The YopX protein domain-containing protein from Bacillota poses a problem of mixed chemistry. At the site considered here, aromatic and aliphatic side chains lie among acidic and basic ones, beside strands where glycines leave the backbone exposed. A binder, in this case a nanobody, must cover the nonpolar surface without depriving polar groups of partners. All structures and outcomes described here are computed predictions, not laboratory measurements.

Target sequence: MRMKTGKYYIGDPCYVVEDQNDWIKLLEDTNYFENKNQSYKGQPIYCGGTAYGDGCYESNKGKCYGVDAGLLGIMPVEVIDIPETEAEFLGSIETFDKDFDVEIGKGLFIFGDIIIDTRE

Starting nanobody, numbered sequentially rather than by an antibody scheme: QVKLEESGGGLVQAGRSLRLSCAASEHLENFSPMGWFRQAPGKERESVAVIWIKSGGTSYADSVKGRFTISRDNAKKTLYLQMNSLKPEDTAVYYCAALDRYLGYKLSWGQGTQVTVSS

Predicted structure:
Amino acid sequence: MRMKTGKYYIGDPCYVVEDQNDWIKLLEDTNYFENKNQSYKGQPIYCGGTAYGDGCYESNKGKCYGVDAGLLGIMPVEVIDIPETEAEFLGSIETFDKDFDVEIGKGLFIFGDIIIDTRE
Amino acid sequence: QVKLEESGGGLVQAGRSLRLSCAASEHLENFSPMGWFRQAPGKERESVAVIWIKSGGTSYADSVKGRFTISRDNAKKTLYLQMNSLKPEDTAVYYCAALDRYLGYKLSWGQGTQVTVSS
Repeated sequence: MRMKTGKYYIGDPCYVVEDQNDWIKLLEDTNYFENKNQSYKGQPIYCGGTAYGDGCYESNKGKCYGVDAGLLGIMPVEVIDIPETEAEFLGSIETFDKDFDVEIGKGLFIFGDIIIDTRE
Repeated sequence: QVKLEESGGGLVQAGRSLRLSCAASEHLENFSPMGWFRQAPGKERESVAVIWIKSGGTSYADSVKGRFTISRDNAKKTLYLQMNSLKPEDTAVYYCAALDRYLGYKLSWGQGTQVTVSS
């Protein structure tokens, strides 16, 4: 999958979708993030299940990503419901200065040069 | 309604240590994550340290790695920040924060405690 250059939140989407009705609708629209094409507020997002559900999963860059809905993903900062400074507490805020590839499956998450392998 | 109360701030000489405490009105397991933010005069509030209560995973701002340690005591409903090798740049109001899992994942904030590091 190809994502556009820009600024993104990486982490559990449950932390950054504040309204419960919006969360339920997102789950329904994405078939619990099983769909290949996912969107939120008109923008592409990509989220998926971690290998062991809830926990804290370390990236290849050494950052620990906490998970409370068993999910990790990438969302443009334009669509998250909380300030970037708070989102950075819950995950990471990353700037990609070129278009980049995203791969999600079997507990492996690749967001450009950021890799989170939740199986190990 | 969750209440978070920080304590342990004060004036300290550079190179010395200080331990902050944050007392919670509820069991810490009701939150994930908990942590510390700070705000220096004229700057935006920034994340300092975070702990995911169940897993024990932690993350730190680069500016404090190796000097600060976040920990908790679940029985006392208390979060700690051990701050070693303090620098004047660490001068800020320090806030305890917790993500309430049962209230739509909204951050709850303490009132803040002032830490001032003199050279």

The first design makes the substitution M34V in CDR1 and ranks better than the start. Methionine and valine both only graze target F89, so the contacts do not explain the gain. V34 is carried forward.

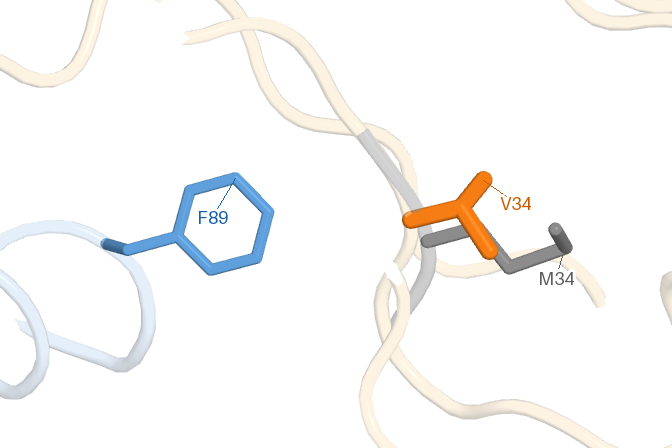
M34V beside target F89, with the old side chain gray, the new one orange and target residues blue. Here and below, any dashes link polar atoms that lie close in one sampled model; the description keeps to bonds found in a majority of the models.

G35V, at the next CDR1 position, ranks far worse than the best design so far. The glycine lies just within reach of target F89, and with valine no reliable complex is predicted. There may be no room for a side chain here.

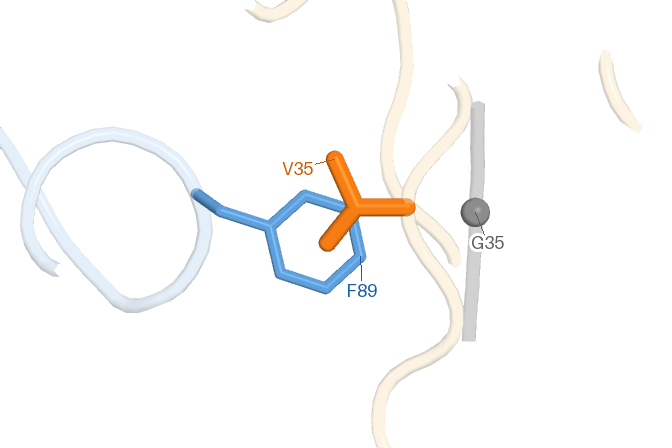
G35V laid onto the earlier pose, with target F89.

A97G/R101M, both in CDR3, also ranks far worse. Binder A97 only brushes target F89, but R101 forms a salt bridge with target D68 that neutral methionine cannot make. The variant has no dependable pose, and either substitution could be responsible.

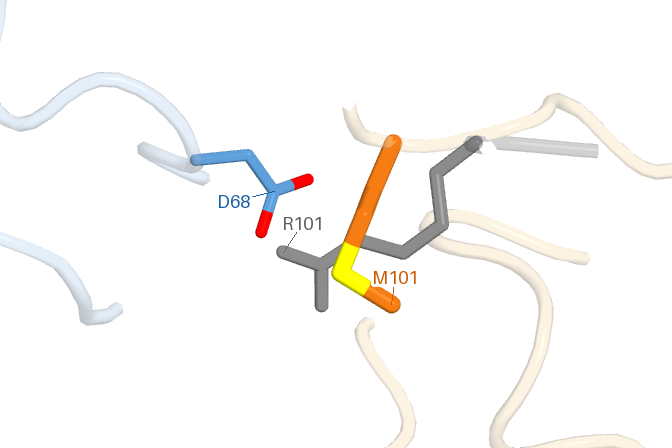
R101M with target D68.

Pairing CDR2 and CDR3 substitutions in W52F/L99V gives a far worse ranking. The tryptophan hydrogen-bonds to target Y15 and rests against C56, G66 and L90; phenylalanine, lacking the ring NH, simply touches Y15 and G66. Meanwhile, the shorter V99 trades target Y15 and L90 for F89, so neither position now covers L90.

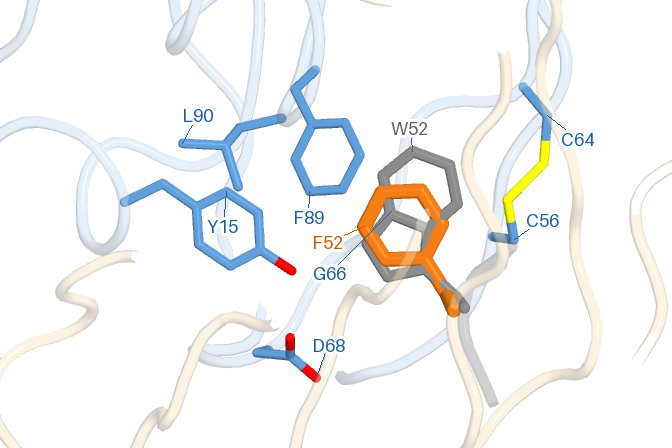
W52F among target Y15, C56, G66 and L90.

With G35A/Y105T, the design ranks far worse. It exchanges the CDR3 ring lying against target C14 and Y15 for a short polar side chain and adds a methyl group near target F89. The resulting pose is uncertain, and the two effects cannot be separated.

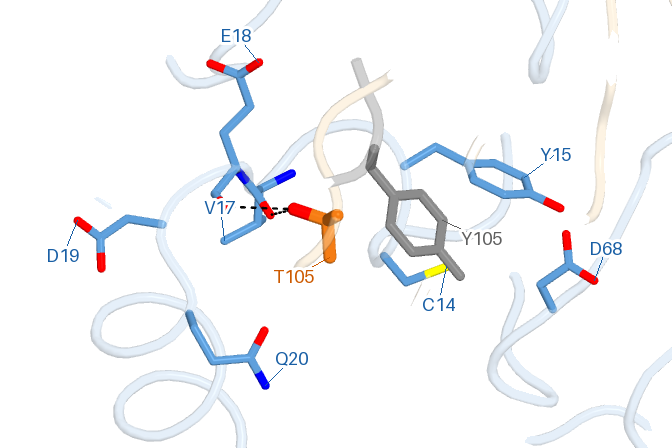
Y105T near target C14, Y15 and D68.

W52F alone ranks far worse too. Phenylalanine keeps target C56 and G66 but loses the hydrogen bond to Y15 and the contact with L90. In this setting, the smaller ring seems to fill the site poorly.

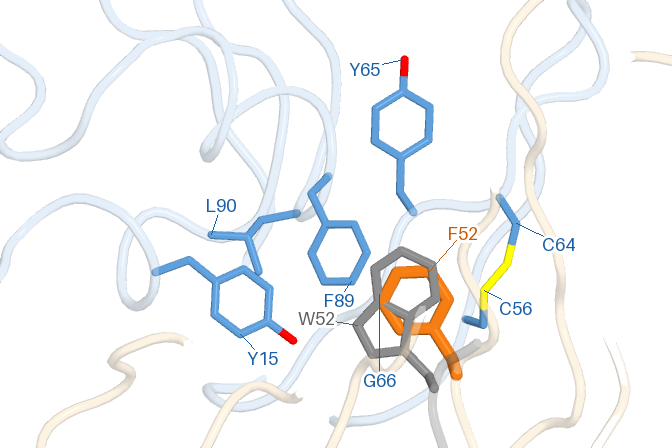
W52F with target Y15, C56, C64, G66 and L90.

P33A/W52F ranks better. In CDR1, proline presses against target F89 and L90, whereas alanine scarcely reaches them. F52 still lacks the hydrogen bond, but now meets target C64 and L90 as well as C56 and G66. Only P33A distinguishes this design from the preceding one, so removing the rigid proline plausibly lets the phenyl ring settle into place. Both substitutions join V34 in the best design so far.

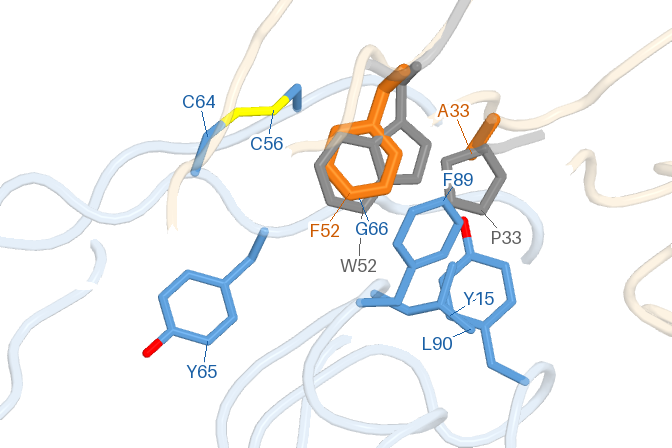
P33A and W52F with target C56, C64, G66, F89 and L90.

Against that new baseline, S32A/L107F ranks worse. In CDR3, F107 keeps the leucine's contacts with target E86 and F89 and adds L90. In CDR1, however, alanine lacks the hydroxyl through which S32 hydrogen-bonds to target D68. That loss may outweigh the added packing.

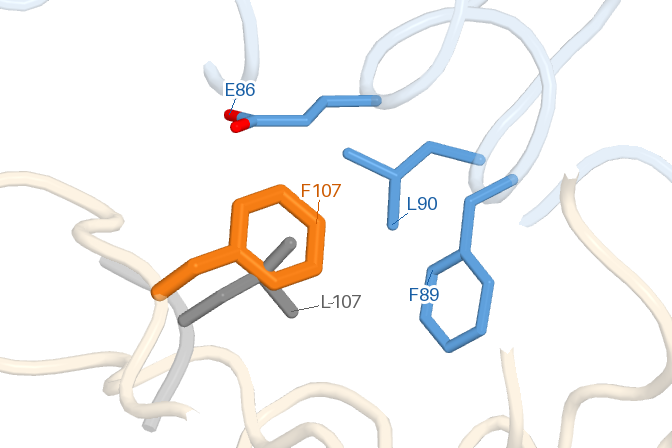
L107F against target E86, F89 and L90.

S32Y/Y105N leaves the ranking about the same. Y32 replaces the serine's hydrogen bond with packing against target Y15 and D68. N105 gives up the tyrosine's contacts with target C14, Y15 and D68 for a hydrogen bond to the C14 backbone, while binder F52 shifts from target C64 to Y15. A ring gained on one loop may offset a ring lost from another. Neither substitution is kept.

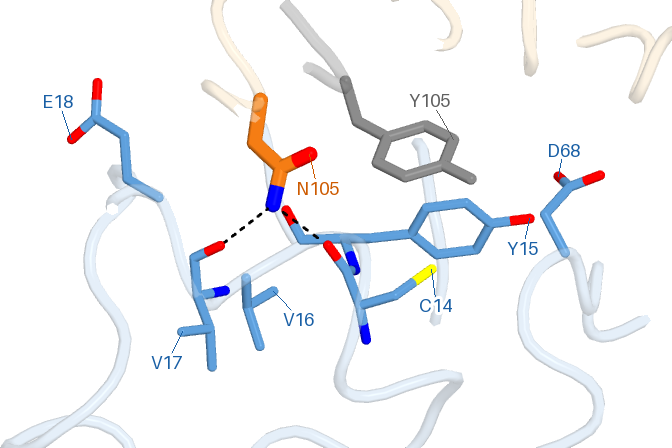
Y105N beside target C14, Y15 and D68.

The design carrying F52Y/L99V ranks worse. Y52 hydrogen-bonds to the backbone of target L90 and retains C56 and G66, but no longer packs against C64 or L90. V99 exchanges target Y15 for F89 while keeping L90. The new hydrogen bond apparently does not compensate for the other changes.

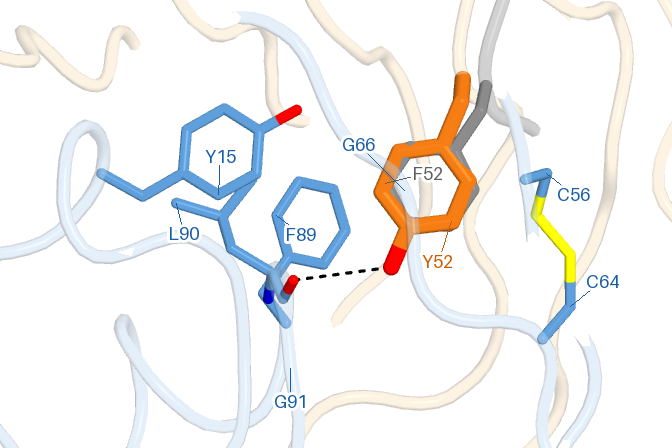
F52Y among target C56, C64, G66 and L90.

A33E ranks far worse. Where alanine lightly touches target F89 and L90, glutamate yields no credible pose. A longer, charged side chain is probably costly to bury beside these nonpolar residues.

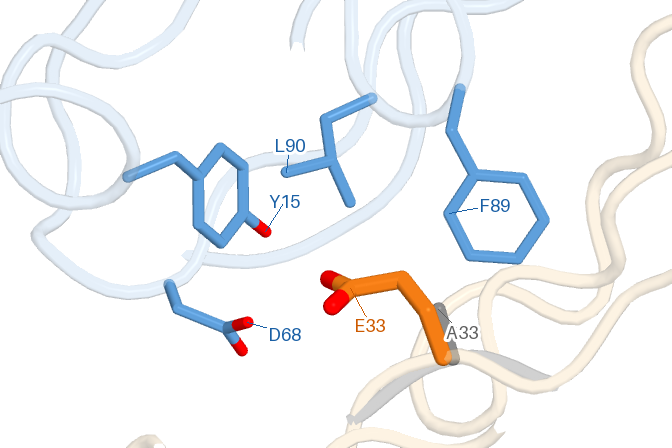
A33E laid onto the earlier pose, with target Y15, D68, F89 and L90.

For G35K/F52P, the ranking is again far worse. Lysine brings bulk and charge near target F89, while proline removes the aromatic ring covering target C56, C64, G66 and L90 and constrains the CDR2 backbone. Either could explain why the nanobody cannot be placed with confidence.

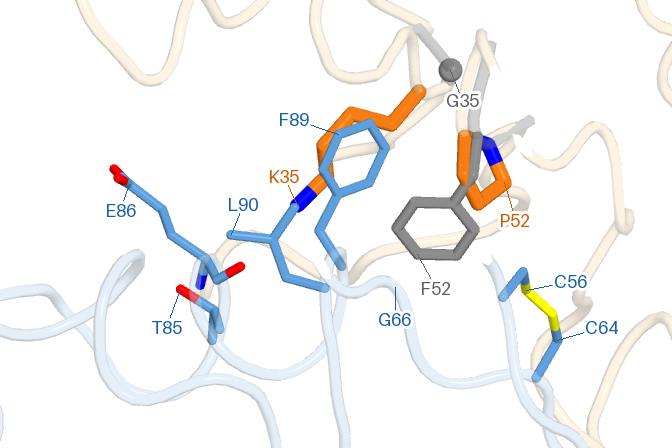
G35K and F52P laid onto the earlier pose, with target C56, C64, G66, F89 and L90.

T58P/Y105L likewise ranks far worse. T58 in CDR2 only skims target C64, but proline could disturb the local backbone. Leucine lacks the flat ring and hydroxyl of Y105, which lies against target C14, Y15 and D68. Without a trustworthy pose, both explanations remain tentative.

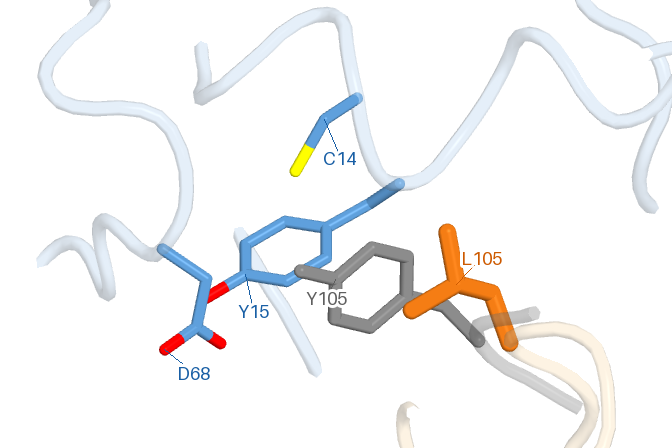
Y105L with target C14, Y15 and D68.

Combining two CDR3 substitutions, L99V/L107F ranks far better. V99 moves from target Y15 and L90 to F89 and L90, and F107 adds L90 to its contacts with E86 and F89, although binder F52 loses target C64. The smaller and larger side chains thus converge on one hydrophobic patch, suggesting a complementary fit. Each has appeared with other partners in designs that rank worse, and neither is tested alone, so the credit belongs to the pair. Both are carried forward.

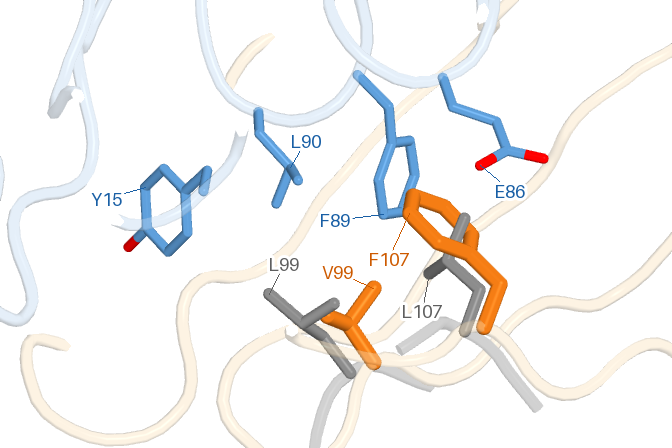
L99V and L107F with target Y15, E86, F89 and L90.

G35L/F52L ranks far worse than this best design so far. One leucine adds bulk near target F89, and the other replaces the ring against target C56, G66 and L90. No convincing complex emerges, suggesting that hydrophobicity is insufficient without a matching shape.

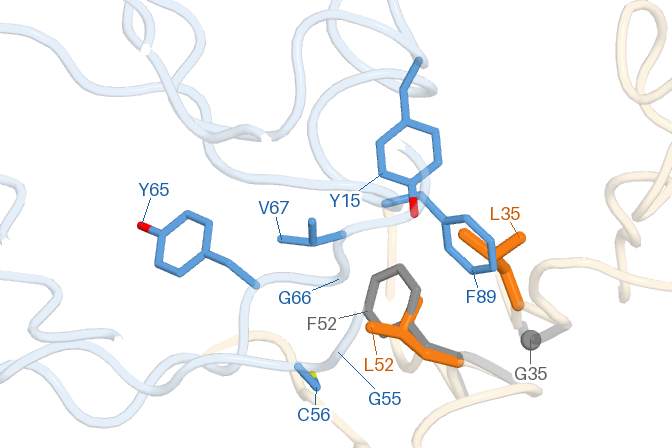
G35L and F52L laid onto the earlier pose, with target Y15, C56, G66 and F89.

With V34L/Y105P, the ranking is far worse. L34, like valine, hardly meets target F89. P105 retains target Y15 but loses C14 and D68, while binder G104 gains a backbone-to-backbone hydrogen bond with target V17. Lost aromatic coverage is a plausible cause, though V34L may contribute.

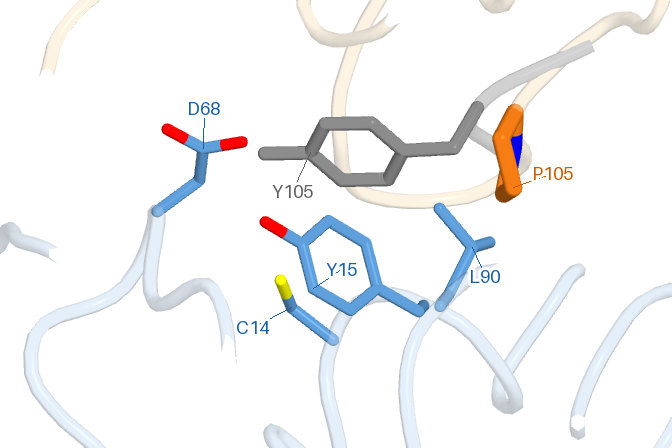
Y105P near target C14, Y15, D68 and L90.

The best design overall is P33A/M34V/W52F/L99V/L107F, which ranks far better than the start and has a confidently predicted interface.

Its sequence: QVKLEESGGGLVQAGRSLRLSCAASEHLENFSAVGWFRQAPGKERESVAVIFIKSGGTSYADSVKGRFTISRDNAKKTLYLQMNSLKPEDTAVYYCAAVDRYLGYKFSWGQGTQVTVSS

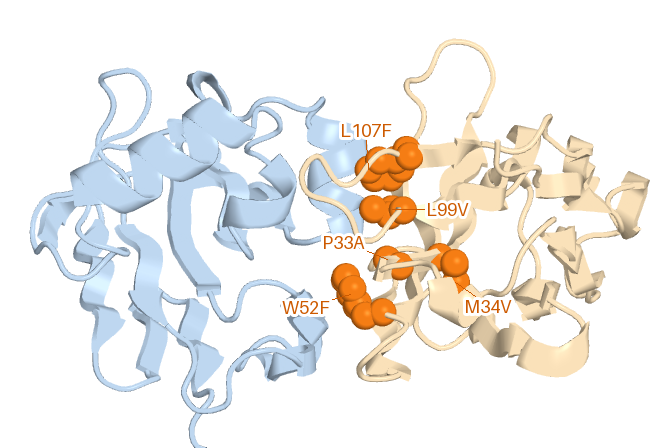
The whole complex, with the target pale blue, the binder pale orange and the side chains of P33A/M34V/W52F/L99V/L107F as orange spheres.

The predictions favor a binder that surrounds target F89 and L90 with closely fitted nonpolar side chains. Binder V99 and F107 do this together, supported by F37, S47 and V50 against F89, and by W109 against target E86. Binder position 52 favors an aromatic ring over target C56, G66 and L90, with phenylalanine succeeding alongside alanine at 33 but not proline. Valine is preferred to methionine at 34, for reasons the contacts leave open.

Around this core, the favored design pairs binder S32 with target D68 and binder S59 with target K63 through hydrogen bonds, and binder K54 with target D54 through a salt bridge. Binder Y105 covers target C14, Y15 and D68; the only design to replace it without penalty combines asparagine there with tyrosine at 32. The predictions argue against glutamate at 33 and against replacing G35, although only valine is tested there alone. Above all, they favor choosing neighboring side chains together, since the same substitution can rank better or worse depending on its partner.